# Designing a minibinder against beta-hydroxyacyl-ACP dehydratase

The surface that the binder covers on this actinomycete beta-hydroxyacyl-ACP dehydratase combines the edge of a beta strand, neighbouring helices and the loops around them. It offers hydrophobic side chains, exposed backbone groups and scattered charges.

Target sequence: MSVQRIRALLPHRYPMLLVDRVVEAVPGERLVARKAVTVNEPCYADVADDTDPRYPASLLVESWGQSAALLAALGGERAGGFGDKVLLFGSMAGAEFHGDVHPGDVLEHHVSLSREAGDTLLFEGHTEVSGNRVFELERAVLALRPSEGVLGRPAGM

Starting binder, 92 residues: SEDLTEAFLLLLEEYSDDFDFAFSGPPSADPDDIFFGAIEIEEETRTVRTSRGRELPLTVSLYEYEARGRPFAKFLFVQDEDGNFMFVNLPV

Predicted structure:
Amino acid sequence: MSVQRIRALLPHRYPMLLVDRVVEAVPGERLVARKAVTVNEPCYADVADDTDPRYPASLLVESWGQSAALLAALGGERAGGFGDKVLLFGSMAGAEFHGDVHPGDVLEHHVSLSREAGDTLLFEGHTEVSGNRVFELERAVLALRPSEGVLGRPAGM
Amino acid sequence: SEDLTEAFLLLLEEYSDDFDFAFSGPPSADPDDIFFGAIEIEEETRTVRTSRGRELPLTVSLYEYEARGRPFAKFLFVQDEDGNFMFVNLPV
């Protein structure tokens, strides 16, 4: 799945579209997505030259969350879409980080849908770099919410 | 915890009606590691009452990523007294 299809499924846009491609998708079950980390990431714009440019855990988790939203969006299309609702993430539990991520690394996000209950979706998964887990979690909650006015929502979010 | 999640959602209504997702991380994770390269633009202490009547004293922070002086990502970060936390990406 190319970026053109990803942009049709997700509202996120530059500089916060953090999924480059989907390499495996089984709608309603699981998805594998990738995000390359480069020296040109906007989070590095003001980092001093002598500072270790690790990729922030906040953006790593956002990238994983966008991959989970992709899996949810693929399931929603097969079930007739989300209507007038937006897809929102509620929480994550059991998260652990292992080692640092640097420019030149490729994040490989593994996402599994473990349960659907009404407007609530439960996910589990992890992120690898070169086959080693750098992030994992036991549970993430994704919820559909009615679209009610947008207070400063950025384009692509 | 359920109480932190409820308190976080109540606080979030003050910052946005629309958000992408929230993350609750492991206890004792250092916010300086989570938000590497961001600027902490606000910090305050709030007490939030849950629906069960429990009062939670919370640290509430905003972290912002900028590139060339232009904000491109903002995070609400909320932490309880035990070090449990949640954060969410907000509209810029």
């Amino acid at each position: 799945m190319s970026v053109q299809r990803i942009r049709a499924l997700l509202p996120h846009r530059y500089p916060m579209l953090l999924v480059d491609r989907v390499v495996e998708a089984v709608p309603g079950e699981r998805l594998v997505a990738r995000k390359a980390v480069t020296v040109n990431e906007p989070c590095y714009a003001d980092v001093a030259d002598d500072t270790d440019p690790r990729y922030p855990a906040s953006l790593l988790v956002e990238s994983w969350g966008q991959s989970a939203a992709l899996l949810a969006a693929l399931g929603g299309e097969r079930a007739g879409g989300f209507g007038d609702k937006v897809l929102l993430f509620g929480s994550m539990a059991g998260a652990e980080f292992h080692g640092d991520v640097h420019p030149g690394d490729v994040l490989e996000h593994h996402v599994s849908l473990s349960r659907e209950a009404g407007d609530t979706l439960l996910f589990e998964g992890h992120t690898e770099v070169s086959g080693n887990r750098v992030f994992e979690l036991e549970r993430a909650v994704l919820a559909l919410r009615p679209s009610e006015g947008v207070l400063g929502r950025p384009a692509g979010m | 915890s359920e109480d932190l999640t409820e308190a976080f959602l109540l606080l979030l209504e003050e910052y946005s009606d629309d958000f992408d997702f929230a993350f609750s991380g492991p206890p004792s994770a250092d916010p300086d590691d989570i938000f590497f390269g961001a600027i902490e633009i606000e910090e305050e202490t709030r007490t939030v009452r849950t629906s069960r009547g429990r009062e939670l004293p919370l640290t509430v922070s905003l972290y912002e990523y900028e590139a060339r002086g232009r904000p491109f990502a903002k995070f609400l970060f909320v932490q309880d007294e035990d070090g449990n936390f949640m954060f969410v990406n907000l509209p810029v």

Structures and outcomes alike are computed, with each edit's effect inferred from a predicted interface rather than measured. Each trial is compared with the reference, the best design up to that point.

## Trial 1: N89R

Binder Asn89, on strand 5, rests against target Glu62. Replacing it with arginine is predicted to strengthen binding, and this design becomes the reference. Arg89 forms a salt bridge with Glu62 and also reaches target Met16. A long, positive side chain probably suits this pairing of an acid and a hydrophobic neighbour, even though binder Asp18 loses a salt bridge and binder Ser24 a hydrogen bond.

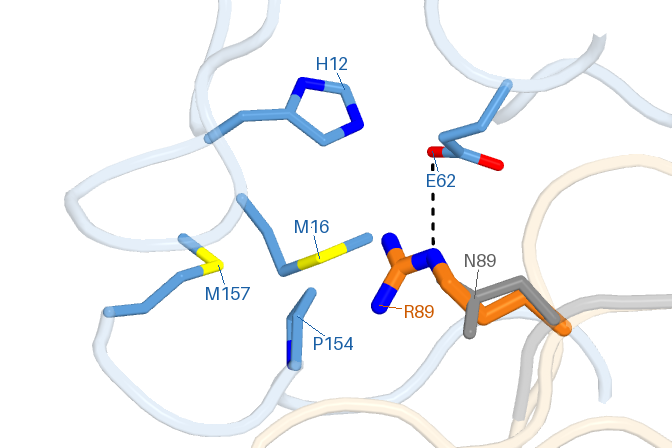
N89R, with the old side chain gray, the new one orange, and target residues including Met16 and Glu62 blue. Only one of the repeated predictions is pictured each time, with dashes for its possible hydrogen bonds; the text follows the consensus of the predictions, so the two can differ.

## Trial 2: F72M

Binder Phe72, on strand 4, covers target Pro15, Met16, Pro42 and Cys43. With methionine here, predicted affinity decreases, so phenylalanine stays. Met72 loses Cys43, and binder Tyr65 loses its hydrogen bond to target Ser58. A flexible chain may cover this patch less well than a broad ring.

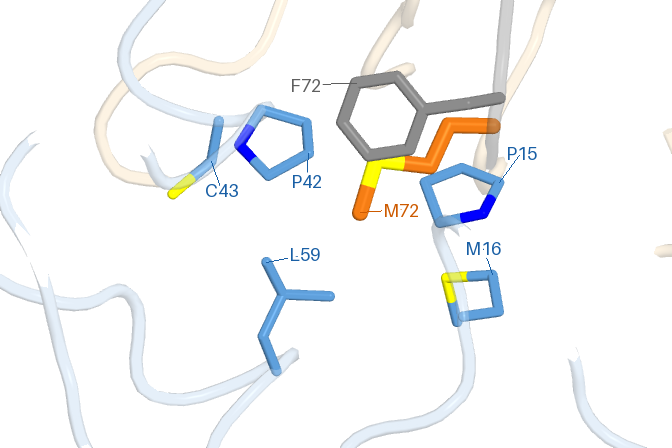
F72M beside target Pro15, Met16, Pro42, Cys43 and Leu59.

## Trial 3: F72I

Isoleucine now replaces binder Phe72 on the same patch. The design ranks lower and is set aside. Ile72 touches the target prolines but misses Met16 and Cys43, suggesting that shape and reach matter as well as hydrophobicity.

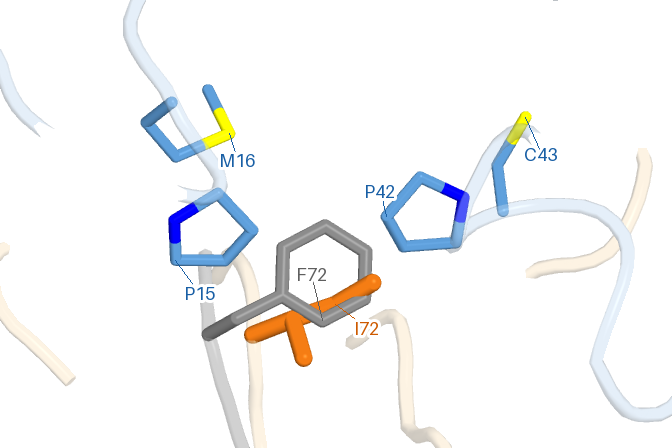
F72I with target Pro15, Met16, Pro42 and Cys43.

## Trial 4: D33E

Binder Asp33, in helix 2, makes a salt bridge with target Arg54. Lengthening it to glutamate leaves predicted affinity about the same, and the reference stands. Glu33 keeps the bridge, so the pair apparently accommodates an extra methylene group.

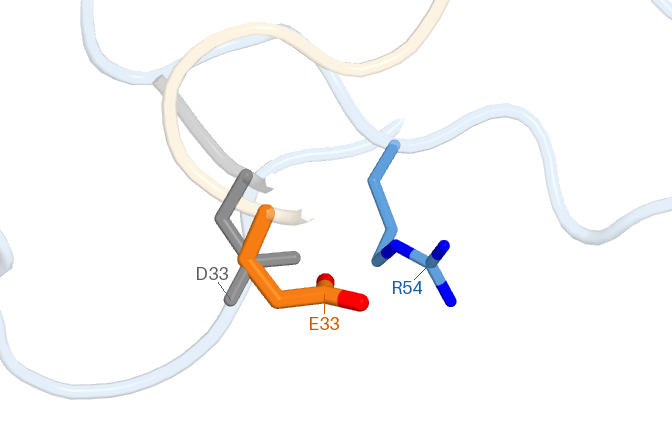
D33E beside target Arg54.

## Trial 5: E66N

Binder Glu66, on strand 3, only grazes target Pro42, Ala45 and Asp46. The asparagine variant ranks level with the reference and is not kept. Its contacts are equally faint, and the negative charge seems dispensable.

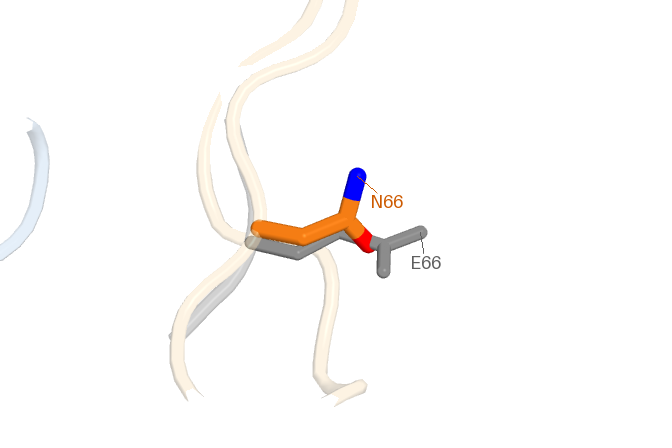
E66N, with no target residue close enough to be drawn.

## Trial 6: I34V + F36R

Binder Ile34, in helix 2, hydrogen-bonds through its backbone to target Ala57 and Ser58. Binder Phe36, in the following loop, lies against target Tyr44, Val47, Thr51, Pro53, Arg54 and Pro56. Changing them to valine and arginine has little effect on predicted binding, and neither edit is retained.

Val34 preserves the backbone bonds. Arg36 gives up most of the ring's packing and sits near the like charge of Arg54, but hydrogen-bonds to the backbone of target Asp52. The backbone of binder Arg68 also gains a bond to target Asp46, so gains and losses may cancel.

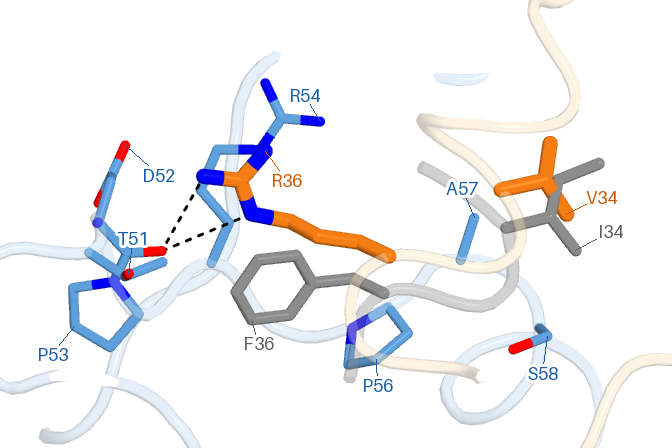
I34V + F36R with target residues including Asp52, Arg54, Ala57 and Ser58.

## Trial 7: D18E + V92L

Binder loop residue Asp18, which touches target Leu151, becomes glutamate, while the binder's terminal Val92, without a steady partner, becomes leucine. Predicted affinity is essentially unchanged, and the reference remains. Glu18 merely brushes target Arg153 and Leu92 finds no lasting contact, consistent with conservative changes at the periphery.

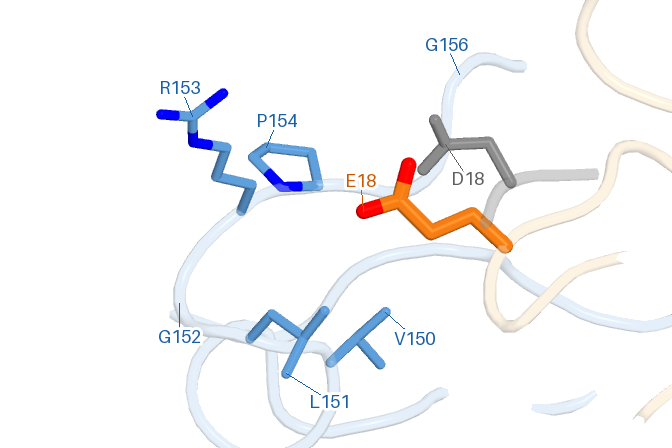
D18E near target residues including Val150, Leu151 and Arg153.

## Trial 8: F36R + F75L

Arginine again replaces binder Phe36 on the target surface around Arg54. Leucine replaces binder Phe75, which reaches from strand 4 to target Ser58 and Leu59. Together they are predicted to weaken binding greatly, and both are dropped.

Arg36 behaves as in trial 6, while Leu75 scarcely reaches Ser58 and leaves Leu59. Binder Arg89 also loses its packing against target Glu62. Since F36R is tolerated alongside I34V, suspicion falls on F75L, although that edit is not tested alone.

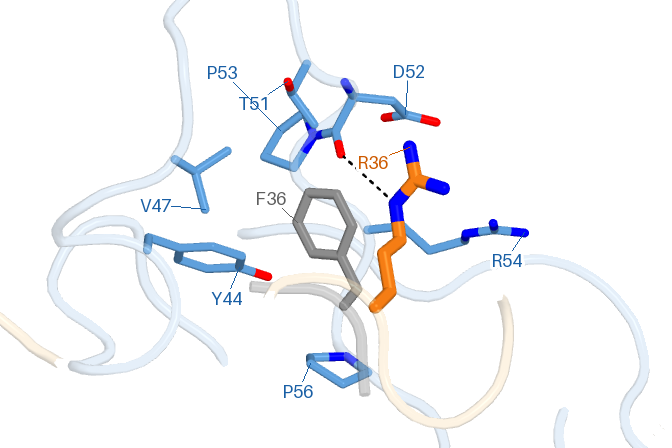
F36R among target residues including Tyr44, Asp52, Arg54 and Pro56.

## Trial 9: A73L

Binder Ala73, on strand 4, sets its methyl group against target Met16. With leucine here, the design ranks far lower, so alanine stays. Leu73 adds contact with target Leu59, yet binder Phe23 loses target Ala95 and Phe97, and binder Tyr65 loses its bond to target Ser58. The extra bulk may prop the surfaces apart.

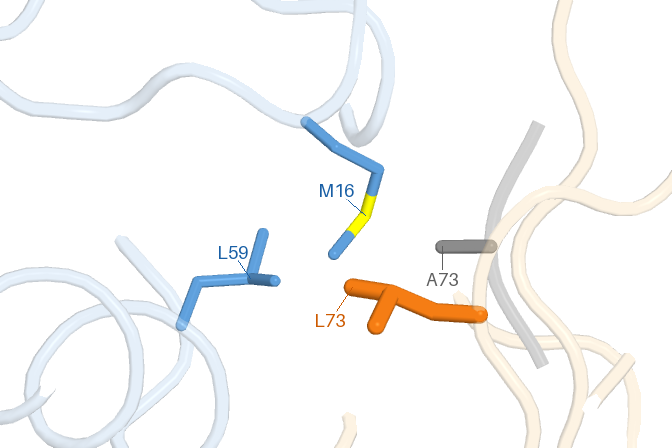
A73L beside target Met16 and Leu59.

## Trial 10: S1G

Ser1, at the binder's amino terminus, has no stable contact with the target. Changing it to glycine makes no appreciable difference to predicted affinity, and the edit is not adopted. Gly1 also lacks a partner, which probably explains the indifference.

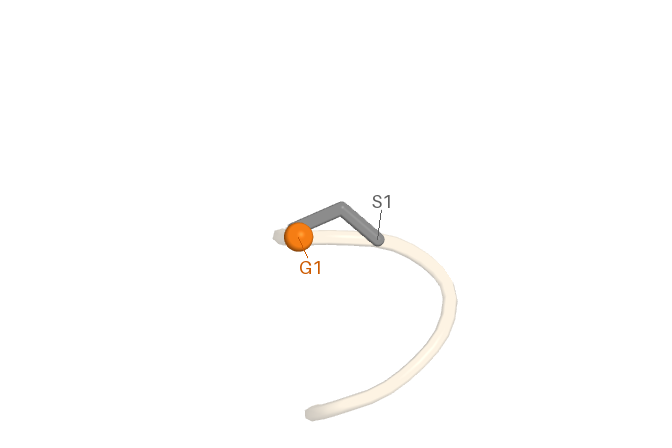
S1G, with the old binder laid onto the new pose and no target residue close enough to be drawn.

## Trial 11: D17G + F72I

Glycine replaces binder Asp17, a loop residue with no consistent target contact, and isoleucine replaces binder Phe72 over target Pro15, Met16, Pro42 and Cys43. Predicted affinity decreases sharply, and the pair is discarded.

Ile72 again misses Met16 and Cys43. The penalty exceeds that of F72I alone, suggesting that D17G adds a cost in this combination. Greater loop flexibility is possible, but the contacts at position 17 offer no explanation.

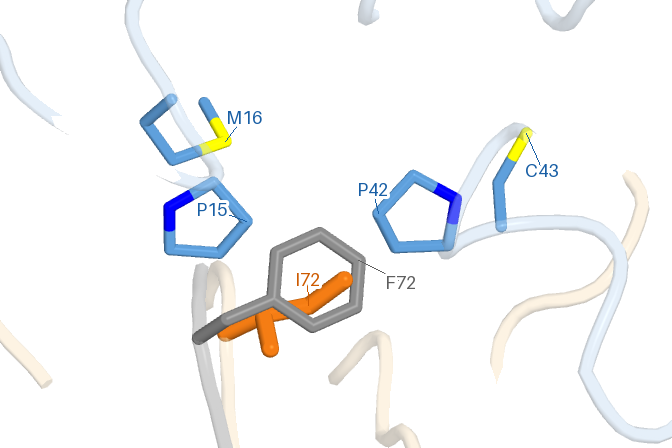
F72I against target Pro15, Met16, Pro42 and Cys43.

## Trial 12: A73W

Binder Ala73, next to target Met16, now becomes tryptophan. This is predicted to weaken binding substantially, and the reference holds. Trp73 spreads over target Pro15, Met16, Pro42, Cys43 and Leu59, but binder Phe23 and Tyr65 suffer the same losses as with A73L. Both larger residues appear to gain local contact at the expense of the overall fit.

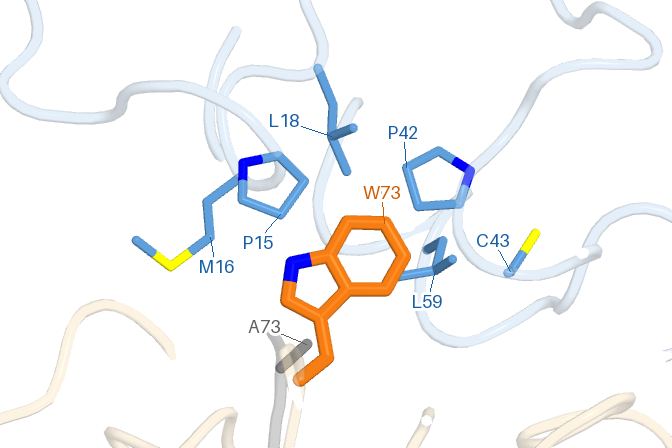
A73W with target residues including Pro15, Met16, Cys43 and Leu59.

## Trial 13: F21Y + Y65F

Binder Phe21, a loop residue touching target Gly65, Phe89 and Leu142, gains a hydroxyl group. Binder Tyr65, which lies on strand 3 against target Cys43 and Pro56 and hydrogen-bonds to target Ser58, loses its hydroxyl. The design ranks higher, and both edits join N89R in the reference.

Tyr21 hydrogen-bonds to target Glu62 and lies against target Phe89 and Met92, while neighbouring binder Ala22 gains a backbone bond with Met92. Phe65 gives up the Ser58 bond but adds target Leu59. The new polar bonds, the added hydrophobic packing or both could be responsible, since the edits are not separated.

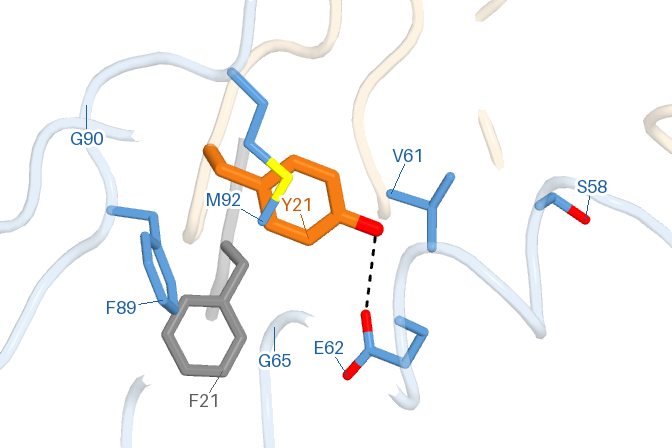
F21Y with target residues including Glu62, Gly65, Phe89 and Met92.

## Trial 14: D33S

In the current reference, binder Asp33 pairs with target Arg54, makes a backbone bond with target Ala57 and sits near the like charge of target Asp100. Serine brings a large decrease in predicted affinity and is not kept. Ser33 retains the backbone bond and removes the possible repulsion, but loses the salt bridge. Given the earlier tolerance of glutamate, charge seems more important here than exact length.

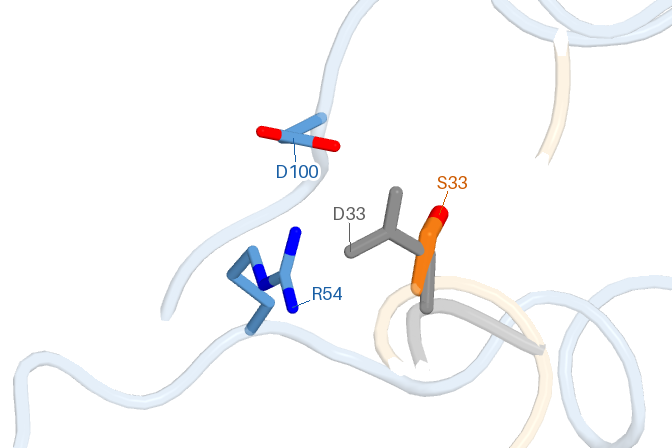
D33S with target Arg54 and Asp100.

## Trial 15: F72Y + F75Q

Binder Phe72, over target Pro15, Met16, Pro42 and Cys43, becomes tyrosine. Binder Phe75, against target Ser58 and Leu59, becomes glutamine. The combination ranks far lower, so both phenylalanines remain.

Tyr72 exchanges packing on Cys43 for a hydrogen bond to its backbone, while Gln75 has no steady contact. Binder Asp20 also loses its backbone bond with target Phe89. As in trial 8, removing the ring at position 75 is a plausible cause, but F72Y may contribute.

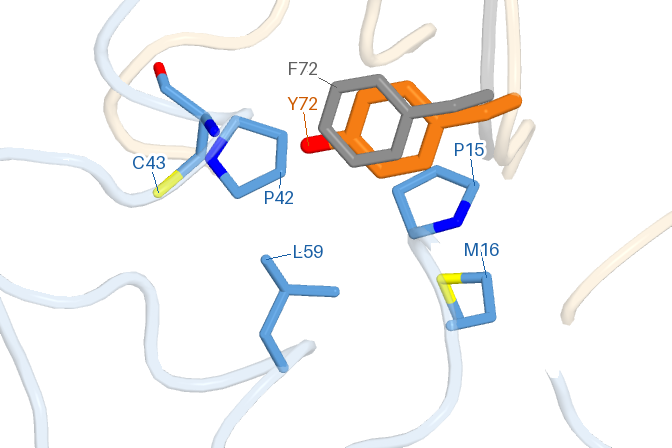
F72Y beside target Pro15, Met16, Pro42, Cys43 and Leu59.

## Trial 16: I34F

Binder Ile34 rests on target Ser58 and makes backbone bonds with it and target Ala57. Phenylalanine is predicted to weaken binding, and isoleucine is retained. Phe34 adds packing against Ala57 and target Phe97 but loses the Ala57 backbone bond. Valine preserves that bond in trial 6, so the larger ring probably disturbs the backbone alignment.

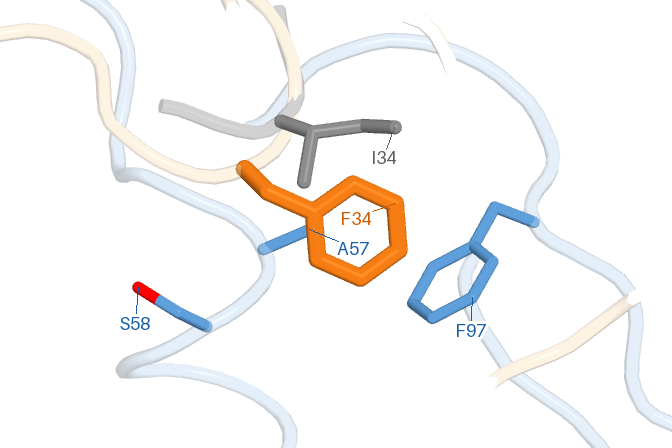
I34F with target Ala57, Ser58 and Phe97.

## Trial 17: E66H

Histidine replaces binder Glu66 at the fringe of target Pro42, Ala45 and Asp46. Predicted affinity decreases, leaving the reference in place. His66 makes the same glancing contacts, which do not explain the result. Farther away, binder Tyr21 loses its packing against target Met92.

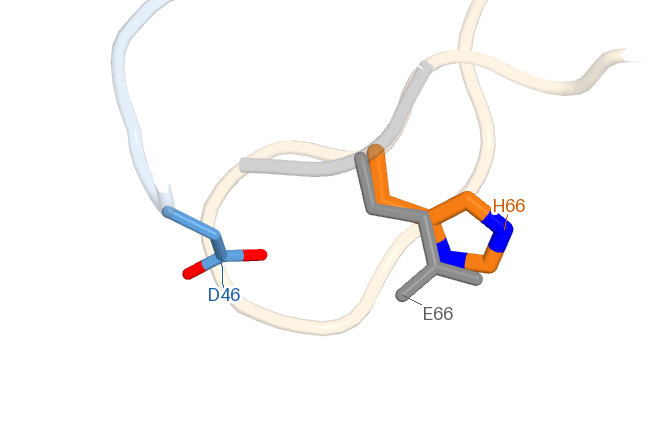
E66H near target Asp46.

## Trial 18: D18N + E66R

Binder Asp18, which grazes target Val150, becomes asparagine, and binder Glu66, skirting target Pro42, Ala45 and Asp46, becomes arginine. The pair ranks lower and is not carried forward.

Asn18 settles against Val150 and Arg66 remains marginal. The backbones of binder Arg68 and Gly69 gain bonds to Asp46, while binder Pro26 loses target Phe97. These mixed changes give no clear cause, and neither edit can be singled out.

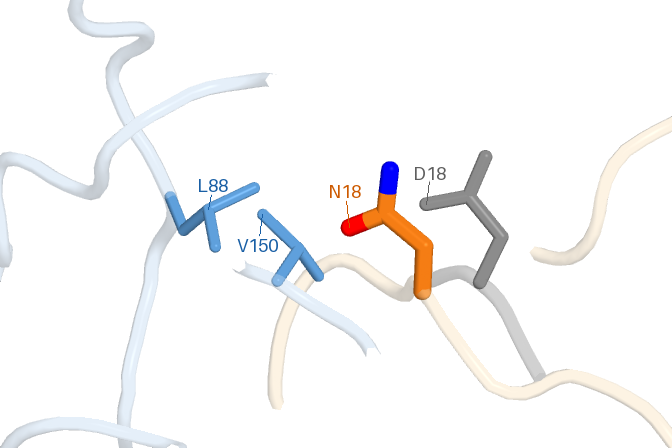
D18N with target Leu88 and Val150.

## The final design

The best design is that of trial 13, carrying F21Y + Y65F + N89R. It ranks far higher than the starting binder, and its interface is predicted with confidence.

Final sequence: SEDLTEAFLLLLEEYSDDFDYAFSGPPSADPDDIFFGAIEIEEETRTVRTSRGRELPLTVSLYEFEARGRPFAKFLFVQDEDGNFMFVRLPV

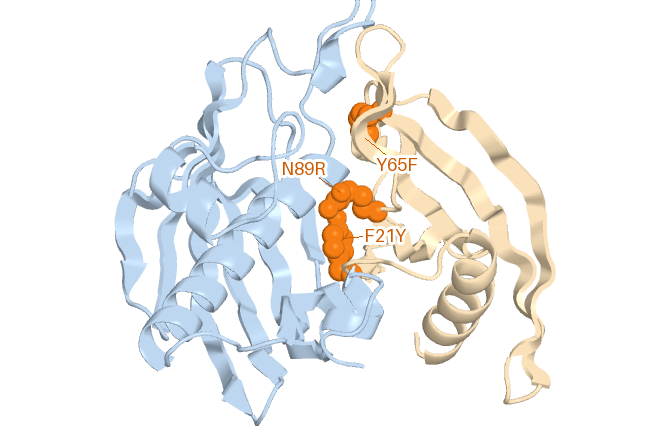
The whole final complex, with the target pale blue, the binder pale orange, and the side chains changed by F21Y, Y65F and N89R as orange spheres.

## What this target wants from a binder

The predictions favor complementary partners for target Glu62 and Arg54. Glu62 takes a salt bridge from binder Arg89 and a hydrogen bond from binder Tyr21, although the tyrosine is tested only together with Phe65. Arg54 is best served by an acidic residue at binder position 33.

The favored design also matches the target's backbone. Binder Asp20, Ala22 and Ser24 pair with the target strand at Phe89 and Met92, with binder Phe23 packed alongside. Binder positions 33 and 34 bond to target Ala57 and Ser58, an arrangement preserved by isoleucine or valine at 34.

Over the target's hydrophobic patch of Pro15, Met16, Pro42, Cys43 and Leu59, the predictions favor phenylalanine at binder position 72, a small alanine at 73 and, on the evidence of paired edits, phenylalanine at 75. The edits at the binder's termini make little difference.

The predictions disfavor bulk at binder positions 73 and 34, non-aromatic replacements at 72 and loss of the charge at 33. Position 66 accepts asparagine, but histidine and possibly arginine are best avoided. A side chain that touches more of the target can still lower predicted affinity, so each edit has to be judged across the whole interface.